A binder to the two-component-system connector protein AriR had to fit a largely helical surface on which small and aliphatic side chains lay among hydroxyl, acidic and basic groups. The chemical problem was to cover the nonpolar patches without leaving their polar neighbours buried and unpaired. Mutants of an antibody Fv were compared one at a time with the parent sequence, meaning the best design up to that point. All structures and outcomes came from computed predictions rather than measurements.

The target sequence was: MTQITLHKSEIYATLPNTALTAYFRNAGDMLADEAVLLGAVIRSILATDGHLTNKAIIQRLIEAIESTDDVVTIDIVRKTLEIVVDHTTDDI

The starting Fv was: VH: QVQLVQSGAEVKKPGASVKVSCKASGYKFTFRVINWVRQAPRQGLEWMGMIYPYSGKTRYAQKFKDRVTMTRDTSTSTVYMELSSLRSEDTAVYYCARELLTIFGLIFDYWGQGTLVTVSS VL: DIVMTQTPLSLSVTPGQPASISCRSSEFLEILGVNPPLYWYLHKPGQPPQLLIYLVSYRYSGVPDRFSGSGSGTDFTLKISRVEAEDVGVYYCMQWGVEEITFGGGTKVEIK

Structure prediction before any mutation:
Amino acid sequence: MTQITLHKSEIYATLPNTALTAYFRNAGDMLADEAVLLGAVIRSILATDGHLTNKAIIQRLIEAIESTDDVVTIDIVRKTLEIVVDHTTDDI
Amino acid sequence: QVQLVQSGAEVKKPGASVKVSCKASGYKFTFRVINWVRQAPRQGLEWMGMIYPYSGKTRYAQKFKDRVTMTRDTSTSTVYMELSSLRSEDTAVYYCARELLTIFGLIFDYWGQGTLVTVSS
Amino acid sequence: DIVMTQTPLSLSVTPGQPASISCRSSEFLEILGVNPPLYWYLHKPGQPPQLLIYLVSYRYSGVPDRFSGSGSGTDFTLKISRVEAEDVGVYYCMQWGVEEITFGGGTKVEIK
Repeated sequence: MTQITLHKSEIYATLPNTALTAYFRNAGDMLADEAVLLGAVIRSILATDGHLTNKAIIQRLIEAIESTDDVVTIDIVRKTLEIVVDHTTDDI
Repeated sequence: QVQLVQSGAEVKKPGASVKVSCKASGYKFTFRVINWVRQAPRQGLEWMGMIYPYSGKTRYAQKFKDRVTMTRDTSTSTVYMELSSLRSEDTAVYYCARELLTIFGLIFDYWGQGTLVTVSS
Repeated sequence: DIVMTQTPLSLSVTPGQPASISCRSSEFLEILGVNPPLYWYLHKPGQPPQLLIYLVSYRYSGVPDRFSGSGSGTDFTLKISRVEAEDVGVYYCMQWGVEEITFGGGTKVEIK
């Protein structure tokens, strides 16, 4: 039993699709900052909307890029956005 | 410079309503959720709810759900919190707080100055 | 609803001595990221609450290193290694849940 597996599973269980879940699970520590950021975004969306969609995630990440001047934060948000967009399908 | 400026102190009778305003400046108003937190002498800090100004969607703490309404006016960058059917235990300082997304999660980074609401007969 | 229970309700501390404040949640806090969404605030009358610790153990910008947070599961602790006069106030733990944000009942810290 690994601490990393349980941690990743909890984050990834809230993601809206299985391709995105698989991507974060396979990345391990390489995406730790992006996973923390995504988890915070998920909490915010669930608090306001009660359900999670790829569209809502993308919207919040775009708002975050446009609302911060911190270069480190922007880079992490941008990478997270690219991962989400790359793993989002318009249909199934 | 980010600022959250709240309306002034109010004195109310039991059963009345109060509407506190929080005017935001220094950032894109619609991009950040605003939360309301109060400090009552015997209850300490209590979260009341939040509003996302982009959509106007709200979520309220269960304790206040039937008495609180949060709204916003995007043309004036202002959020409002209205609490109805006031009781003496609603005497408190009411704060608005801006939600910030950080690389370590969500925090409240800026707070209004607070609005004292006193409910007395 | 998640209930956050703090102990003790108050502390009188000799300046320079350590202080420890406990916070227990009624349920496990959801982990979305690396740590539970557990926060520590200091509230002084006439001022808005000040963030000290976020996500269990991360110090907010400008917070002295004498403040530290720890914990897991349902049990969390704020420690002040050497209490100073400026540390007087009411300390609150807070959980940032999906459904609600909940504060603990507070711990008043005084200098004796």

Numbering ran sequentially along each chain, not by an antibody scheme. Binder residues are prefixed VH or VL, and residues without a prefix belong to AriR.

The mutation VL V34G removed a CDR-L1 side chain that only grazed V36. Predicted binding to the target improved. The glycine remained marginal to V36, but nearby VL P37 now packed against R43, suggesting that a more flexible backbone let the loop settle against the helix. The mutation was carried forward.

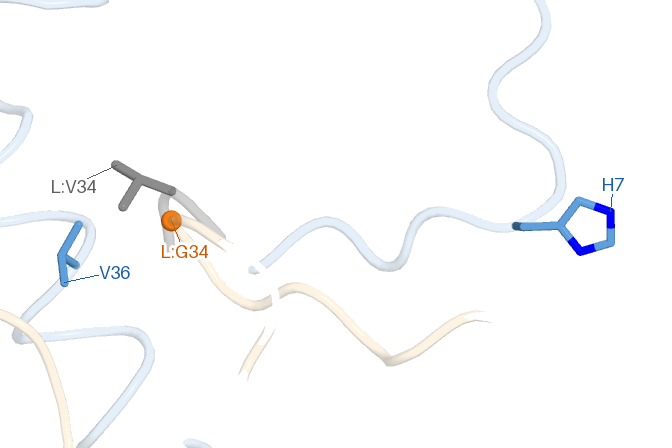
VL V34G is shown near H7 and V36, with the old side chain in gray, the new residue in orange and target residues in blue. In every panel, a dashed line is a polar contact in that particular model; a bond that most other predictions lack is treated as absent in the text.

VH R59K was combined with VH F104V. In CDR-H2, the arginine had rested on A47 and hydrogen-bonded to the backbone of L46 and A47, while the CDR-H3 phenylalanine had scarcely reached V36. The prediction placed this mutant about level with the parent sequence, which was retained. Lysine kept the packing but not the backbone bonds, and valine stayed peripheral. VL V98 replaced VL W96 against R43, and VH E99 lost its hydrogen bond to S44. The contacts did not explain why these losses cost so little.

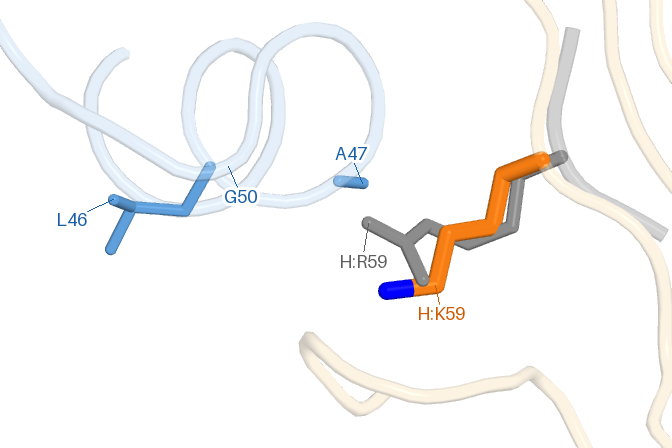
VH R59K is shown with L46, A47 and G50.

VH F31M replaced a CDR-H1 ring that lay against E63 and E66. With this mutation applied, binding was expected to go down. Methionine touched only E63. Although VL V98 gained contact with R43, the hydrogen bonds from VH Y52 to R60 and E63 and from VH E99 to S44 disappeared. A rigid ring probably covered the glutamates' methylene groups better and helped to hold nearby polar groups in register.

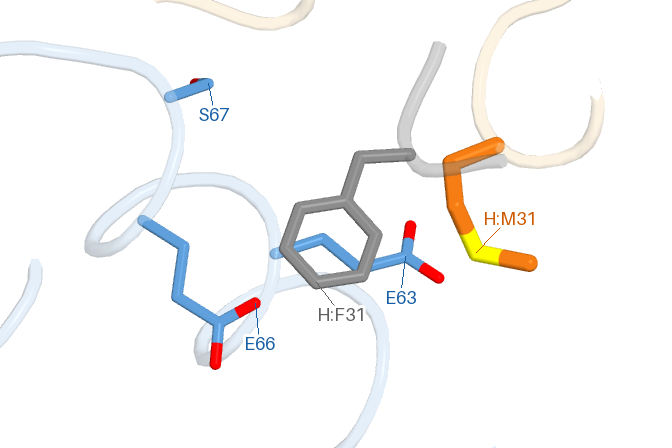
VH F31M is shown with E63, E66 and S67.

VH Y52F was paired with VL E30R. The CDR-H2 tyrosine had packed against T48 and R60 and hydrogen-bonded to R60 and E63, and the CDR-L1 glutamate had bonded through its backbone to R43. Predicted binding fell sharply, and no reliable bound arrangement emerged. Loss of the tyrosine hydroxyl or a new positive charge near R43 could have been responsible, but the two effects were not separated.

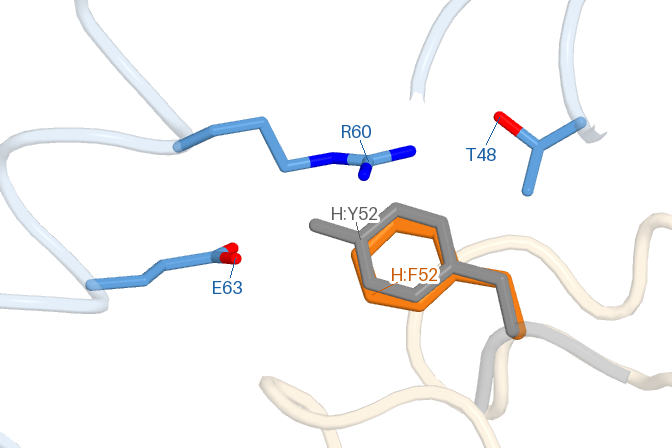
VH Y52F, laid onto the earlier design's pose, is shown with T48, R60 and E63.

Another mutant joined VL F28S, at a CDR-L1 position without persistent target contact, to VL V98G, which removed a CDR-L3 side chain resting on L46. Modelling ranked it far below the parent sequence and could not place it on AriR with confidence. Glycine may have uncovered L46, or serine may have deprived CDR-L1 of internal support, so neither mutation could be singled out.

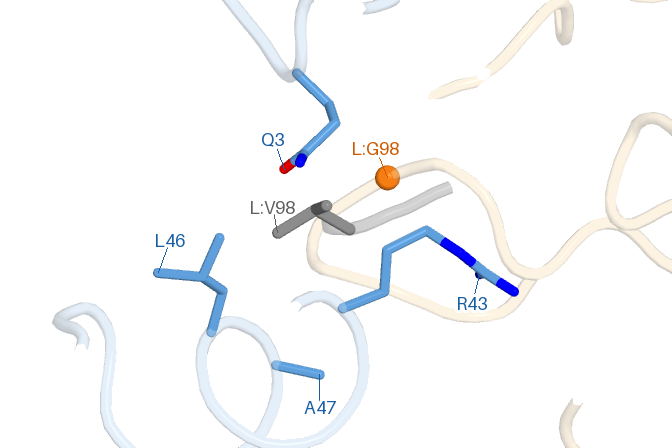
VL V98G is shown with Q3, R43, L46 and A47.

VL G97W put an indole at a CDR-L3 position that had only brushed R43. With this change, binding was expected to drop steeply. The model gave no dependable complex. A plausible reading was that the loop needed either the small size of glycine or a backbone conformation that other residues adopt poorly.

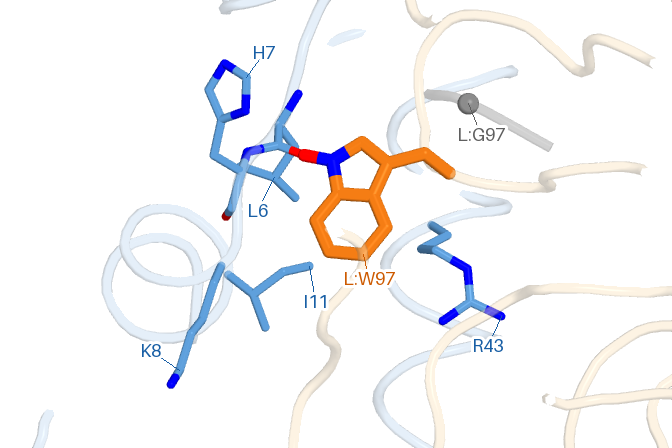
VL G97W is shown with L6, H7, K8, I11 and R43.

VH T30W enlarged a CDR-H1 residue that made glancing contact with E63. Predicted binding was greatly reduced, and the position of the Fv became uncertain. So slight a contact did not account for the result, although the bulky ring might have distorted the loop bearing VH F31.

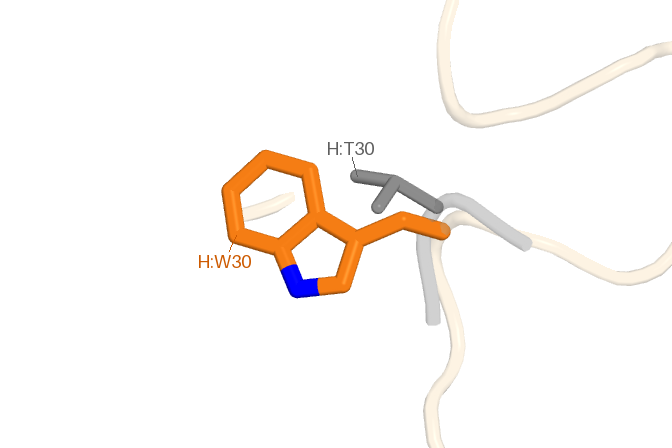
VH T30W is shown, with no target residue close enough to be drawn.

VH K57N and VH I103A were introduced together. The CDR-H2 lysine had hardly touched T48 and D49, whereas the CDR-H3 isoleucine had packed against T73 and I76. The prediction put this mutant above the parent sequence. Asparagine hydrogen-bonded to D49 and the backbone of T48, while alanine kept contact with T73 and bonded to it through its own backbone. VH L101 also reached A64, and VL V98 reached R43. Shorter side chains may have let both loops approach closely enough for these polar contacts, though their separate contributions were unknown. Both mutations were carried forward.

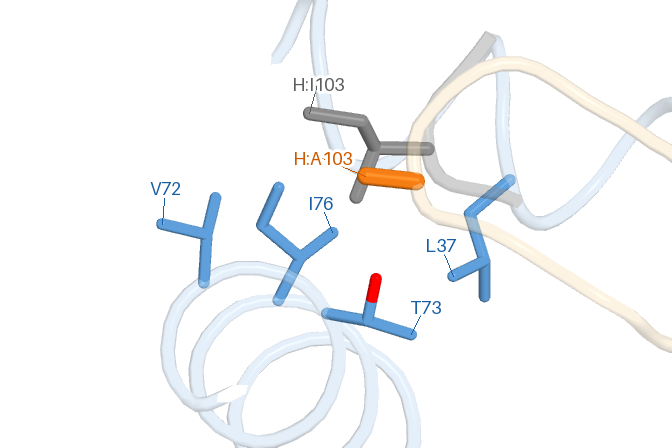
VH I103A is shown with L37, V72, T73 and I76.

VH M50Y exchanged a CDR-H2 methionine that lay over A47 and T48. With tyrosine there, binding was expected to be much weaker, and no convincing complex was obtained. The flexible methionine probably fitted a space too tight for a rigid phenol.

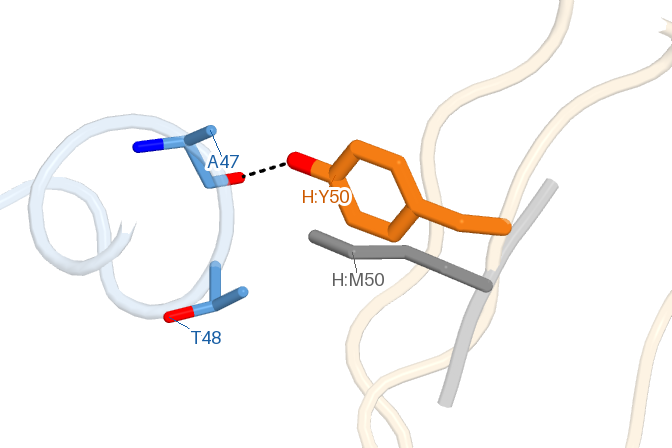
VH M50Y is shown with A47 and T48.

VH F31R and VH Y52N together replaced the ring covering E63 and E66 and the tyrosine engaging T48, R60 and E63. Computed binding declined severely, leaving no trustworthy contacts to inspect. Arginine might in principle have paired with the glutamates, but any such attraction apparently failed to offset the removal of both aromatic rings.

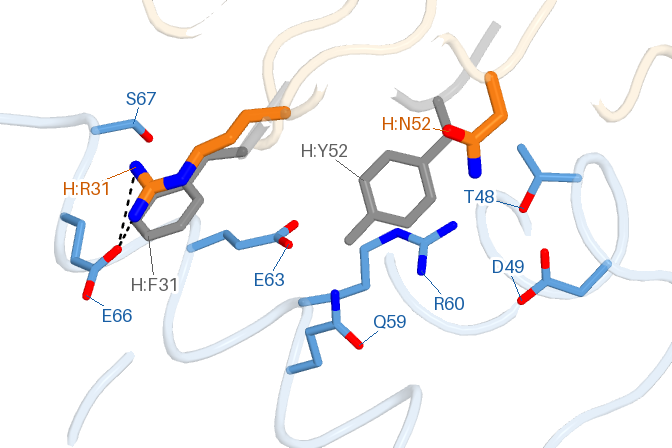
VH Y52N and VH F31R are shown with T48, D49, Q59, R60, E63, E66 and S67.

VH Y52T altered that same tyrosine alone, with its packing on T48 and R60 and its bonds to R60 and E63. Modelling placed the mutant far below the parent sequence, without a well-defined binding mode. Threonine offered a hydroxyl but presumably lacked the reach and flat surface of tyrosine. This mutant isolated the importance of the position.

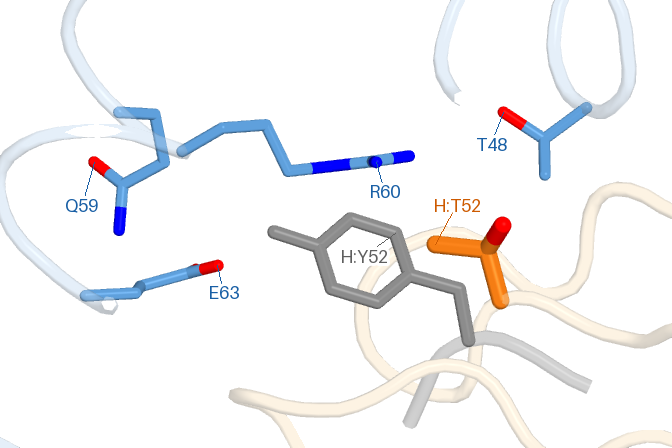
VH Y52T is shown with T48, Q59, R60 and E63.

VH Y52N was also combined with VL F28S. In the parent sequence, the tyrosine still bridged T48, R60 and E63, and VL F28 now lay against Q3. With both mutations applied, binding was expected to fall heavily. The Fv again could not be placed reliably. Losing the tyrosine was probably sufficient, leaving the effect of VL F28S unresolved.

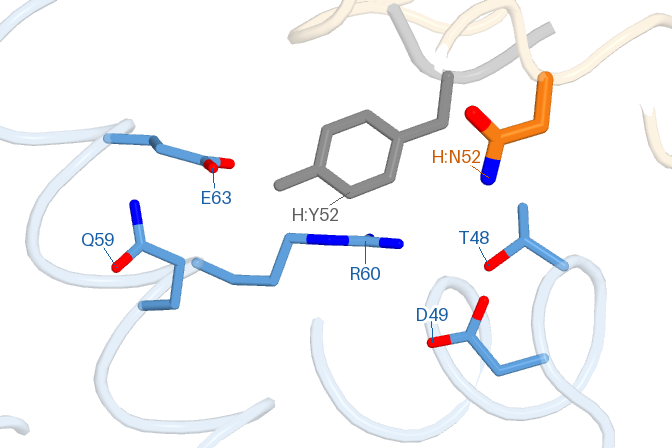
VH Y52N is shown with T48, D49, Q59, R60 and E63.

VH T102A trimmed a CDR-H3 residue that lightly touched L37 and T73. Predicted binding improved. Alanine only skimmed T73, and VH A103 lost its packing there, but VH L106 gained contact with R43 and S44. Removing a β-branched side chain may have let the loop shift toward that helix. The mutation was carried forward.

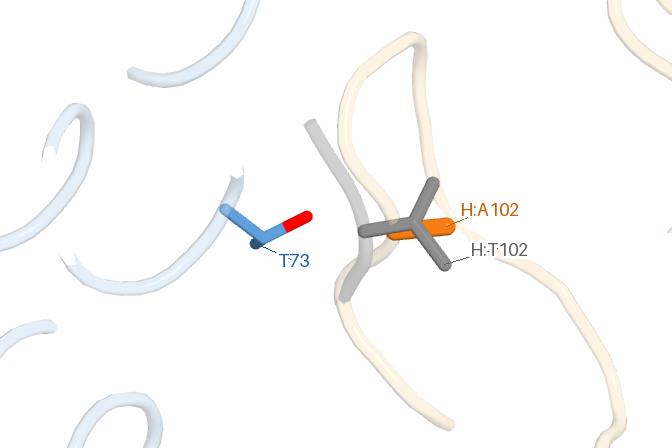
VH T102A is shown with T73.

VL V98Q placed an amide where valine had packed against L46. The prediction ranked it below the parent sequence. Glutamine hydrogen-bonded to the backbone of R43, VH K28 formed a salt bridge with E66, and VH A103 regained its packing on T73. However, the L46 contact was lost, as were the bond from VH N57 to D49 and the packing of VH L106 on R43 and S44. The new polar contacts seemingly did not repay these losses.

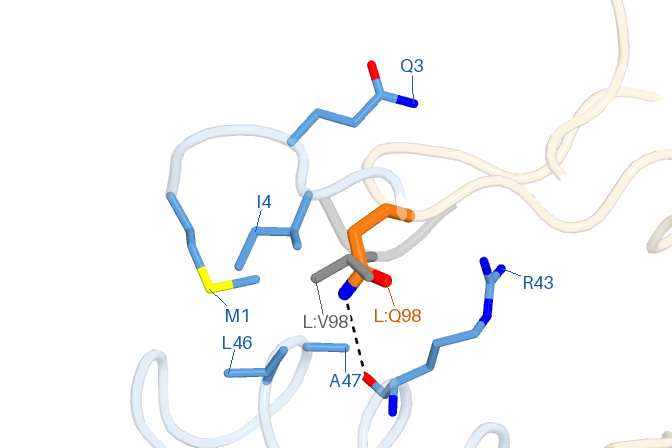
VL V98Q is shown with M1, Q3, I4, R43, L46 and A47.

VL G97Q added a flexible polar side chain to the glycine bordering R43. With this mutation, binding was expected to go down greatly. Glutamine found no stable partner on the target. VL E30 lost its backbone bond to R43, VH L106 left R43, and VL L32 left G39, although VH K28 paired with E66 and VH A103 packed on T73. Since tryptophan had also fared badly here, added bulk or lost backbone freedom was a likelier cause than polarity.

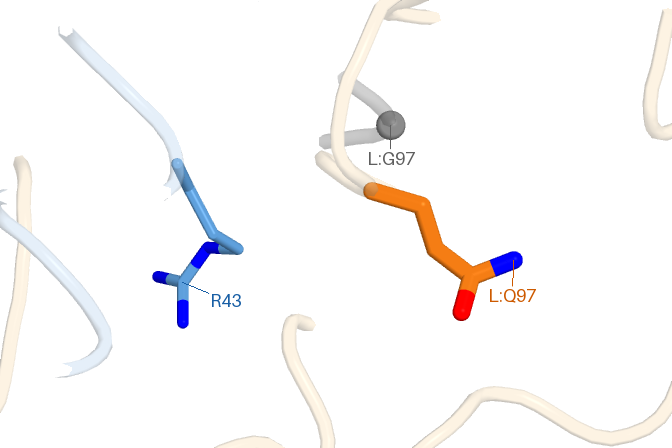
VL G97Q is shown with R43.

The best design overall carried VL V34G, VH K57N, VH T102A and VH I103A. It was predicted to bind far better than the starting Fv, with a confidently modelled interface.

Its sequence was: VH: QVQLVQSGAEVKKPGASVKVSCKASGYKFTFRVINWVRQAPRQGLEWMGMIYPYSGNTRYAQKFKDRVTMTRDTSTSTVYMELSSLRSEDTAVYYCARELLAAFGLIFDYWGQGTLVTVSS VL: DIVMTQTPLSLSVTPGQPASISCRSSEFLEILGGNPPLYWYLHKPGQPPQLLIYLVSYRYSGVPDRFSGSGSGTDFTLKISRVEAEDVGVYYCMQWGVEEITFGGGTKVEIK

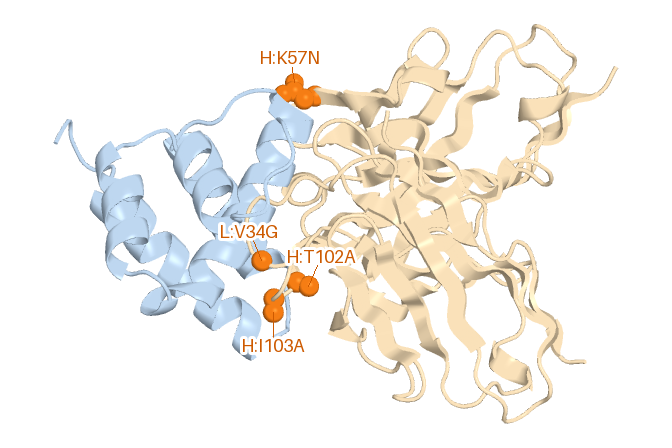
The whole final complex is shown with AriR in pale blue, the Fv in pale orange and the side chains that differ from the start as orange spheres.

Taken together, the predictions favored aromatic residues against the charged helix, with VH Y52 supplying packing and hydrogen bonds to R60 and E63, and VH F31 covering E63 and E66. The nonpolar patches suited VH M50 over A47 and T48, VL V98 on L46, VH L101 on L37 and V41, and VH L106 on A40. R43 was held by the backbones of VL E30 and VL W96 amid nonpolar side chains, while VH N57 and VH E99 offered polar partners to D49 and S44. Small residues were preferred at VL 34, VL 97 and VH 102, and alanine at VH 103 was favored in combination with VH N57. The predictions argued against replacing VH Y52 or VL G97, placing large rings at VH 30 or VH 50, exchanging VH F31 for methionine, or trading the packing of VL V98 for a polar contact.